# A minibinder against F-box/WD repeat-containing protein 4

A phenylalanine on a strand of F-box/WD repeat-containing protein 4 marked this site, where both helices of a 75-residue minibinder met its ring. Nearby loops presented arginines, aspartates and a tryptophan.

Target sequence: MASVPVKERVKVSQNWRLGRCREGILLKWRCSQMPWMQLEGDSLYISQANFILAYQFRPDGASLNRRPLGVFAGHDEDVCHFVLANSHIISAGGDGKIGVHKIHSTFTVKYSAHEQEVNCVDCKGGIIVSGSRDRTAKVWPLASGRLGQCLHTIQTEDRVWSIAISPLLRIRAD

Starting binder: MIEFYEDIDKSGSFKEQLEQYVDNFNAAFDKATEQAKKVFSEEDLADFEEAIAERKRIAKEMADQKLAEYEANNN

In silico complex, binder last:
């Protein structure tokens, strides 16, 4: 990172998408899918291949600490999407699985969720929802003793590309 | 207390299940390292591997603690 003196002022100020044909200051990565990113507080979470990295911004706000704050692994294929909720990372993988990682511990669970890649997840109110290329959306609990116990399966007309839980705990799948 | 992973043989002893969990945890990071080698500089890879080593150490320590608690309660 420090060895790339480069066009950091342009790339950092405009978007956080890595691999847009120009090297970024933070990371340069090649994969079959675009990485997903989330900011929470002064931490950046970013997917790479089959894992997720967390970086801490330095106190001056100019750059990230060089050493990752955390690494979250478990998927056998690319991470397609993830959300941060209740101090957990909920990840959707191309391996048809959902990962649940507690950010401040080594607690991690991976379970089979769908017959094809999981494109999207959301997590709210103690509930995880997932959408897949297999034309289903599924509802799961977040509670540690019940992880992987599917509560509902919703058949859709087409592949589910996005999913969201409303503040009223209603599920929208597209 | 045993975390769900697809590849854990649940017919084994509690100790064997914990060992499988740690092995699967470590294997997941080995797969991530293979991908990281394709995208990181030598310096970034070293930082990545150091972060992983710490997580592996903590996971082993926690598994050892859980085993000790289990044996104390069943002896």
């Amino acid at each position: 990172m420090a060895s790339v003196p480069v066009k950091e002022r342009v790339k950092v100020s405009q978007n956080w998408r890595l691999g847009r044909c120009r090297e970024g200051i933070l990371l340069k990565w090649r994969c079959s899918q675009m990485p997903w990113m989330q900011l929470e507080g002064d931490s950046l979470y970013i997917s790479q291949a089959n894992f997720i990295l967390a970086y801490q911004f330095r106190p001056d706000g100019a750059s990230l600490n060089r050493r990752p704050l955390g690494v979250f692994a478990g998927h056998d294929e690319d991470v397609c999407h993830f959300v941060l909720a209740n101090s957990h990372i909920i990840s959707a993988g191309g391996d048809g699985k959902i990962g649940v990682h507690k950010i401040h511990s080594t607690f991690t669970v991976k379970y089979s969720a769908h017959e094809q890649e999981v494109n999207c997840v959301d997590c709210k109110g103690g509930i995880i929802v997932s959408g897949s290329r297999d034309r289903t959306a599924k509802v799961w609990p977040l509670a540690s003793g019940r992880l992987g116990q599917c509560l509902h399966t919703i058949q859709t007309e087409d592949r589910v590309w996005s999913i969201a839980i409303s503040p009223l705990l209603r599920i929208r799948a597209d | 207390m045993i975390e769900f992973y697809e590849d854990i043989d649940k017919s084994g002893s509690f100790k064997e299940q914990l060992e499988q969990y740690v092995d699967n945890f470590n294997a997941a990071f080995d797969k991530a390292t293979e991908q990281a080698k394709k995208v990181f500089s030598e310096e970034d890879l070293a930082d990545f591997e150091e972060a992983i080593a710490e997580r592996k150490r903590i996971a082993k320590e926690m598994a050892d603690q859980k085993l000790a608690e289990y044996e104390a309660n069943n002896n």

All structures here were modeled, and the effects on binding are estimates that no experiment has tested. Each round edited the reference, meaning the best binder so far.

## Round 1: F4E

F4, in the binder's N-terminal loop, only grazed target V109 and Y111. With glutamate there, predicted affinity was about the same, and the start remained the reference. E4 lay against target S144, G145 and L147 and hydrogen-bonded to the backbone of G145 and R146. Its binder neighbors E3 and Y5 lost some packing, so the loop may simply have traded contacts.

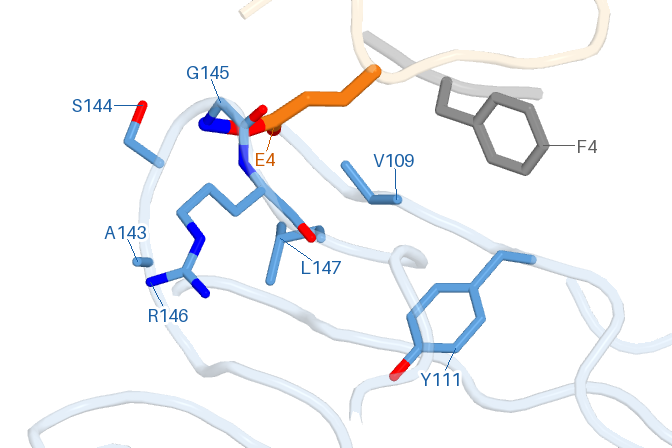
F4E near target V109, S144, G145 and L147, with the old side chain gray, the new one orange and the target's residues blue. Only one of the repeated predictions is pictured each time, with dashes for its possible hydrogen bonds; the text counts only contacts that most of the models share.

## Round 2: D47E

In helix 2, D47 rested against target R66 and R67 and formed a salt bridge with R66. The longer acid scored level with the reference and was not kept. Its salt bridge moved to target R67, apparently an even exchange.

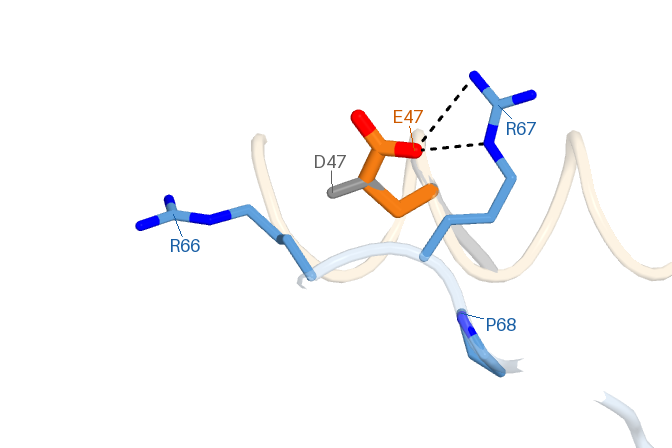
D47E beside target R66, R67 and P68.

## Round 3: A32D

The methyl group of A32, in helix 1, sat against target F51. Aspartate was predicted to weaken binding greatly and was dropped. The variant could not be placed reliably on the target, but a larger, charged group probably fitted poorly against the aromatic ring.

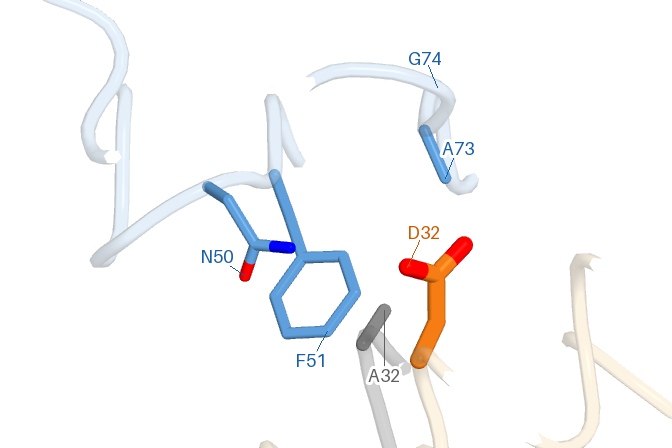
A32D among target N50, F51, A73 and G74.

## Round 4: A32L

The same alanine against target F51 next became leucine. This variant scored far below the reference, which stayed in place. Again there was no dependable bound model. Since both an acid and a hydrocarbon fared badly, limited room is the simplest inference.

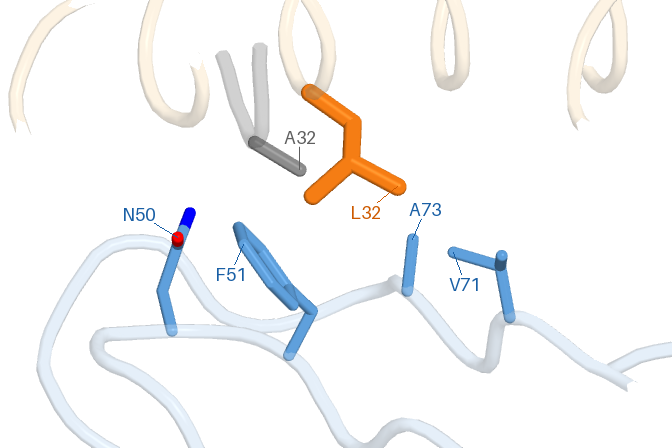
A32L among target N50, F51, V71 and A73.

## Round 5: E3A + Q35L

The binder's loop residue E3 touched target F107 and V109, while Q35 in helix 1 touched target A49. Making both nonpolar had a strongly negative predicted effect, and neither edit was kept. With no trustworthy pose and two simultaneous changes, the cause remained open.

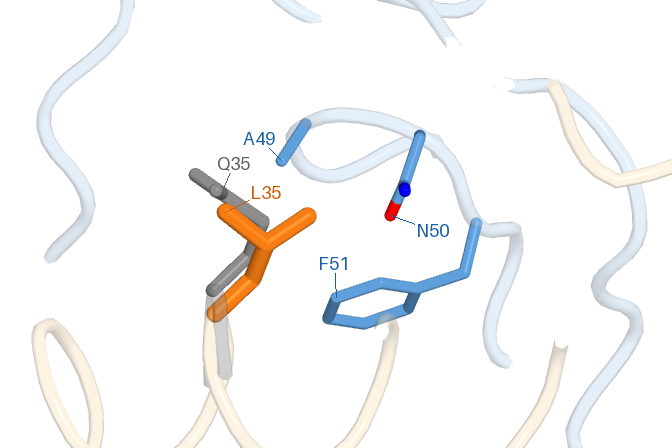
Q35L near target A49, N50 and F51, with the variant laid onto the earlier design's pose.

## Round 6: V39I

V39, at the end of helix 1, leaned on target W29. Predicted affinity was higher with isoleucine, and this variant became the reference. I39 held on to W29 and also reached target F51, although binder Y5 and E6 lost some packing. The extra carbon probably filled space between the aromatic rings.

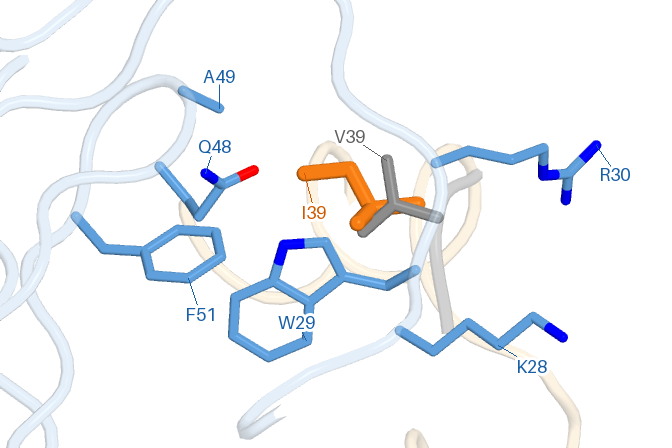
V39I with target W29, Q48, A49 and F51.

## Round 7: Q35R + I58Q

Binder Q35 lay against target A49, and I58 in helix 2 against target T106. The pair was predicted to strengthen binding, and both edits joined V39I in the reference. R35 preserved the A49 contact and added a salt bridge to target D78. Q58 hardly reached target T106, and binder A59 lost its contact there. The new charge pair is the likelier explanation, but neither edit was tried alone.

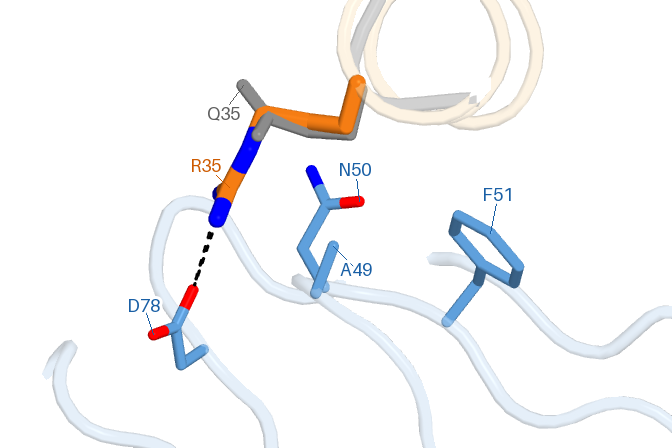
Q35R with target A49, N50, F51 and D78.

## Round 8: I39M

In the new reference, binder I39 contacted target W29 and S32. Methionine left predicted affinity essentially unchanged, so isoleucine stayed. The flexible side chain settled against target Q48 instead, suggesting that this edge of the site allowed more than one packing arrangement.

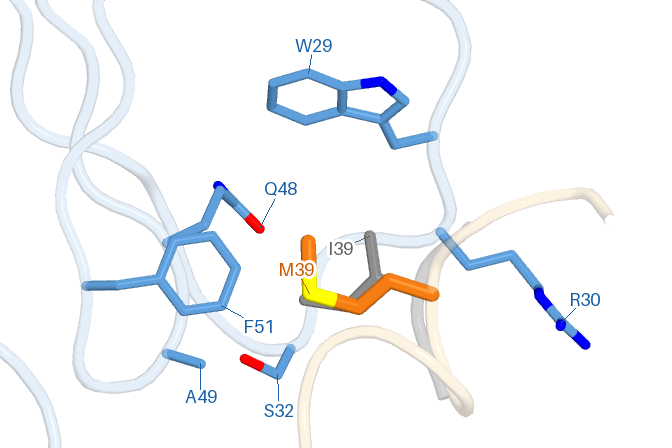
I39M near target W29, S32, Q48 and F51.

## Round 9: A32D + R55M

Binder A32 faced target F51, while R55 in helix 2 donated hydrogen bonds to the backbone of target V71 and S105. The variant was expected to be a much weaker binder and was set aside. D32 touched target F51 and A73 and hydrogen-bonded to N50, whereas M55 lost the backbone bonds and lay on target G70. A32D had already done badly alone, so any separate cost of R55M could not be judged.

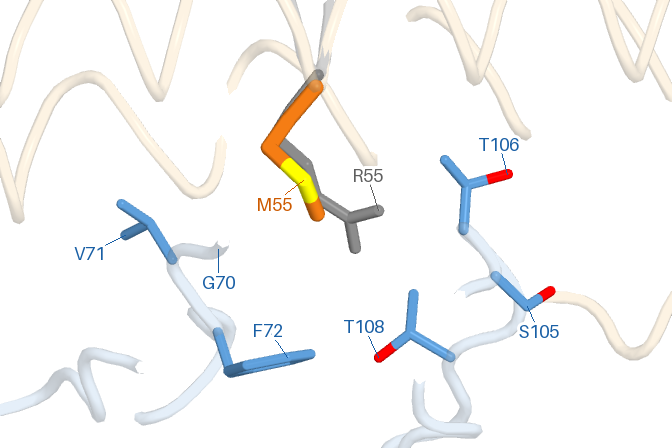
R55M with target G70, V71, S105 and T106.

## Round 10: E43Y

Near the start of helix 2, E43 formed a salt bridge with target R66. Predicted affinity was far lower with tyrosine, and glutamate was retained. Y43 only skimmed the arginine. Binder I39 and F40 gained contacts, but these apparently could not make up for the missing charge pair.

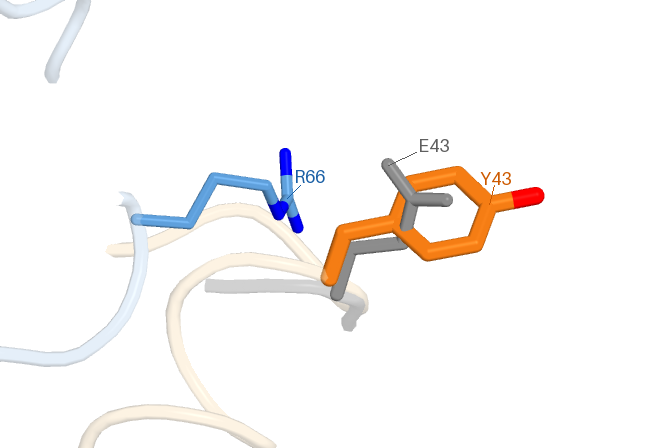
E43Y beside target R66.

## Round 11: D47E + E50K

Along helix 2, D47 paired with target R66 and E50 with target R67. The predicted effect of the two edits was neutral, and the reference stood. E47 switched its salt bridge to R67, while K50 put a positive charge close to that same arginine. The switch, along with new contacts from binder I39 and F40, may have offset the repulsion.

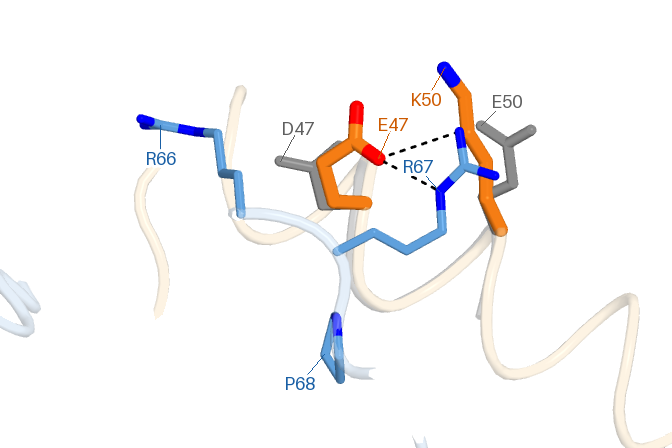
D47E + E50K beside target R66, R67 and P68.

## Round 12: K31L

K31 reached from helix 1 to form a salt bridge with target D76. The leucine variant scored far below the reference and was discarded. L31 made only glancing contact with target N50 and D76. Being shorter and uncharged, it probably offered this polar patch nothing in place of the lysine's amino group.

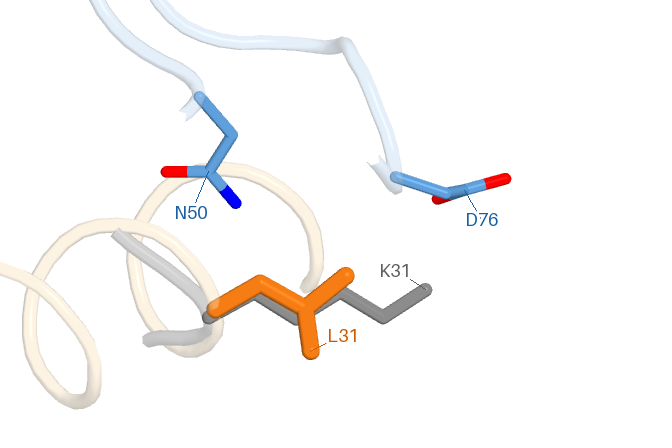
K31L with target N50 and D76.

## Round 13: E3P + R55H

Binder E3 now just brushed target V109, and binder R55 still bonded to the backbone of target V71 and S105. Together the edits were predicted to weaken binding severely, and neither was carried forward. No reliable complex emerged. Histidine may have been too short to make arginine's bonds, but proline could also have distorted the loop.

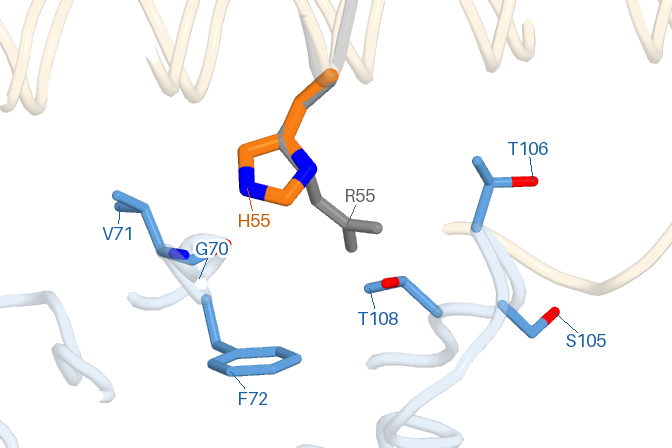
R55H near target V71, F72, S105 and T106, with the variant laid onto the earlier design's pose.

## Round 14: F4L

F4 in the binder's loop had only marginal contact with target V109. Leucine gave lower predicted affinity, so phenylalanine stayed. Yet L4 packed more closely against V109, and binder I39 gained a backbone hydrogen bond to target R30. The contacts did not explain the loss.

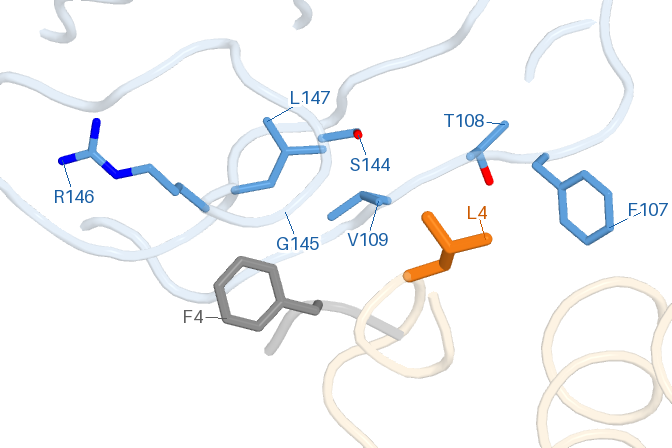
F4L near target F107, V109, S144 and L147.

## Round 15: F29H

F29 in helix 1 covered target V71 and A73. The histidine variant scored above the reference and replaced it. H29 kept only the A73 contact, but binder R55 now lay against target F72 and T106, and binder A59 regained T106. The smaller ring may have let helix 2 settle closer to the target.

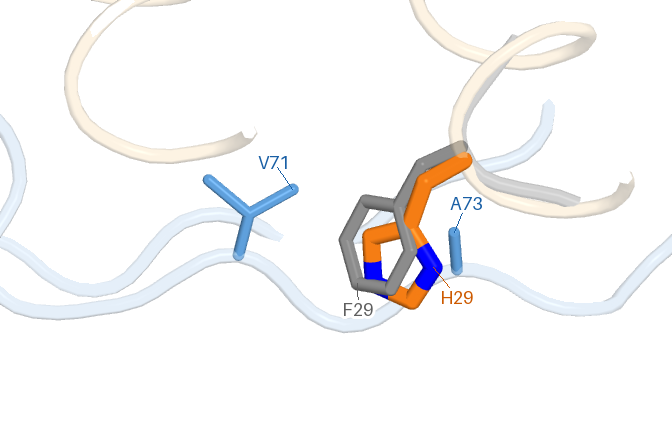
F29H beside target V71 and A73.

## Round 16: Y21E

Y21 in helix 1 hydrogen-bonded to the backbone of target T106. Glutamate made no appreciable difference to predicted affinity and was not adopted. E21 had no lasting contact, and binder Y5 and R55 lost packing. Meanwhile, binder M1 and E3 formed backbone hydrogen bonds with target F107 and T108, respectively, which perhaps compensated.

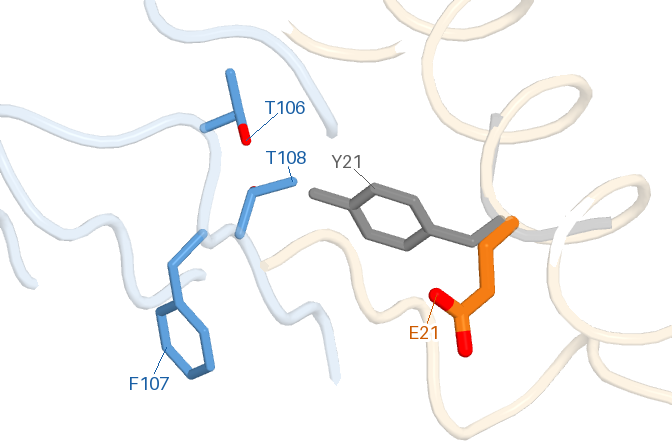
Y21E near target T106, F107 and T108.

## Round 17: E3F

In this reference, binder E3 touched target F107 and S144 and hydrogen-bonded to the serine. Phenylalanine scored about the same, leaving the reference unchanged. F3 kept F107 but lost S144, while binder I39 picked up target F51. The bond to the serine thus seemed dispensable.

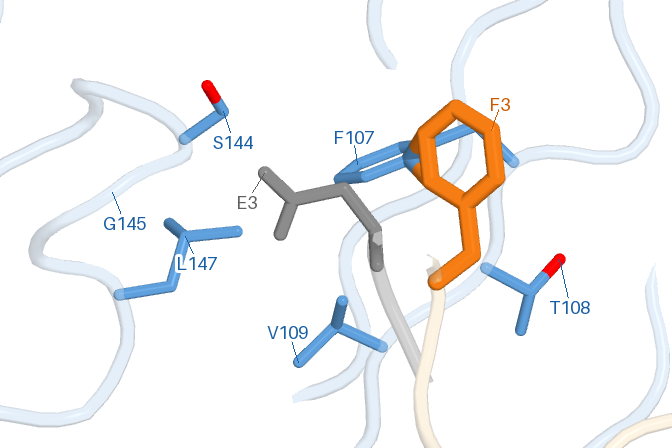
E3F near target F107, V109 and S144.

## Round 18: A59Q

A59 in helix 2 rested on target T106. Glutamine was expected to bind about equally well and was not kept. Q59 hydrogen-bonded to both the backbone and side chain of T106, and binder Y21 and D47 gained polar contacts, but binder F25 and F40 lost packing on target T106 and F51. Those losses, and the cost of stripping water from an amide, may have canceled the gains.

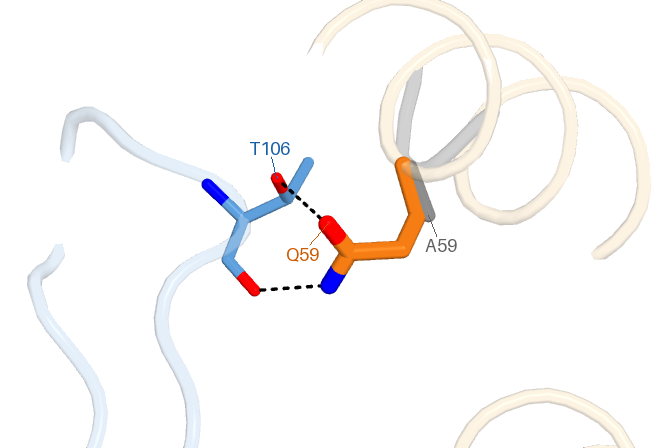
A59Q beside target T106.

## The best design

The best design came from round 15 and carried F29H + Q35R + V39I + I58Q. Its predicted affinity was far higher than that of the start, and its interface was modeled with confidence.

Final binder: MIEFYEDIDKSGSFKEQLEQYVDNFNAAHDKATERAKKIFSEEDLADFEEAIAERKRQAKEMADQKLAEYEANNN

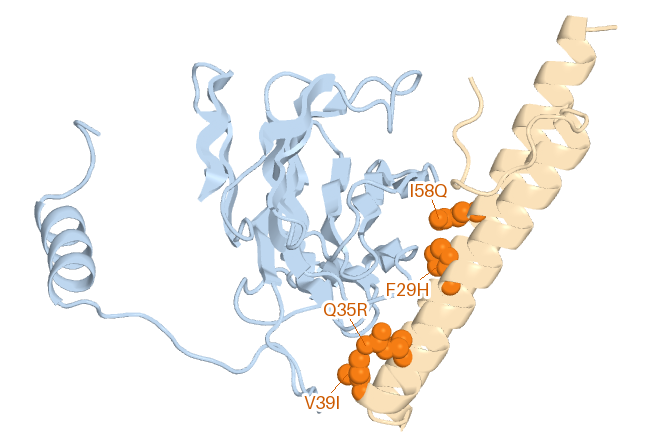
The whole final complex, with the target pale blue, the binder pale orange and the side chains that differ from the start as orange spheres.

## What this target wants from a binder

The predictions favored a closely fitted nonpolar center, with binder A32, A36, F40 and F48 around target F51, and F48 and I52 on target V71. Of these, only position 32 was varied, and alanine was much preferred to aspartate or leucine. Nearby, binder position 39 favored isoleucine over valine, with methionine comparable to isoleucine, and position 29 favored histidine over phenylalanine.

Around that center, the models favored complementary charges: binder K31 for target D76, binder E43 for target R66, and probably binder R35 for target D78, though it arrived together with Q58. Arginine at binder position 55 looked worth keeping for its bonds to the target backbone, although it was never replaced alone. Extra hydrogen bonds from binder positions 4 and 59 brought no net predicted gain, and leucine at 4 was unfavorable. Above all, the predictions argued against enlarging binder A32 or replacing K31 or E43 with an uncharged, largely hydrophobic side chain.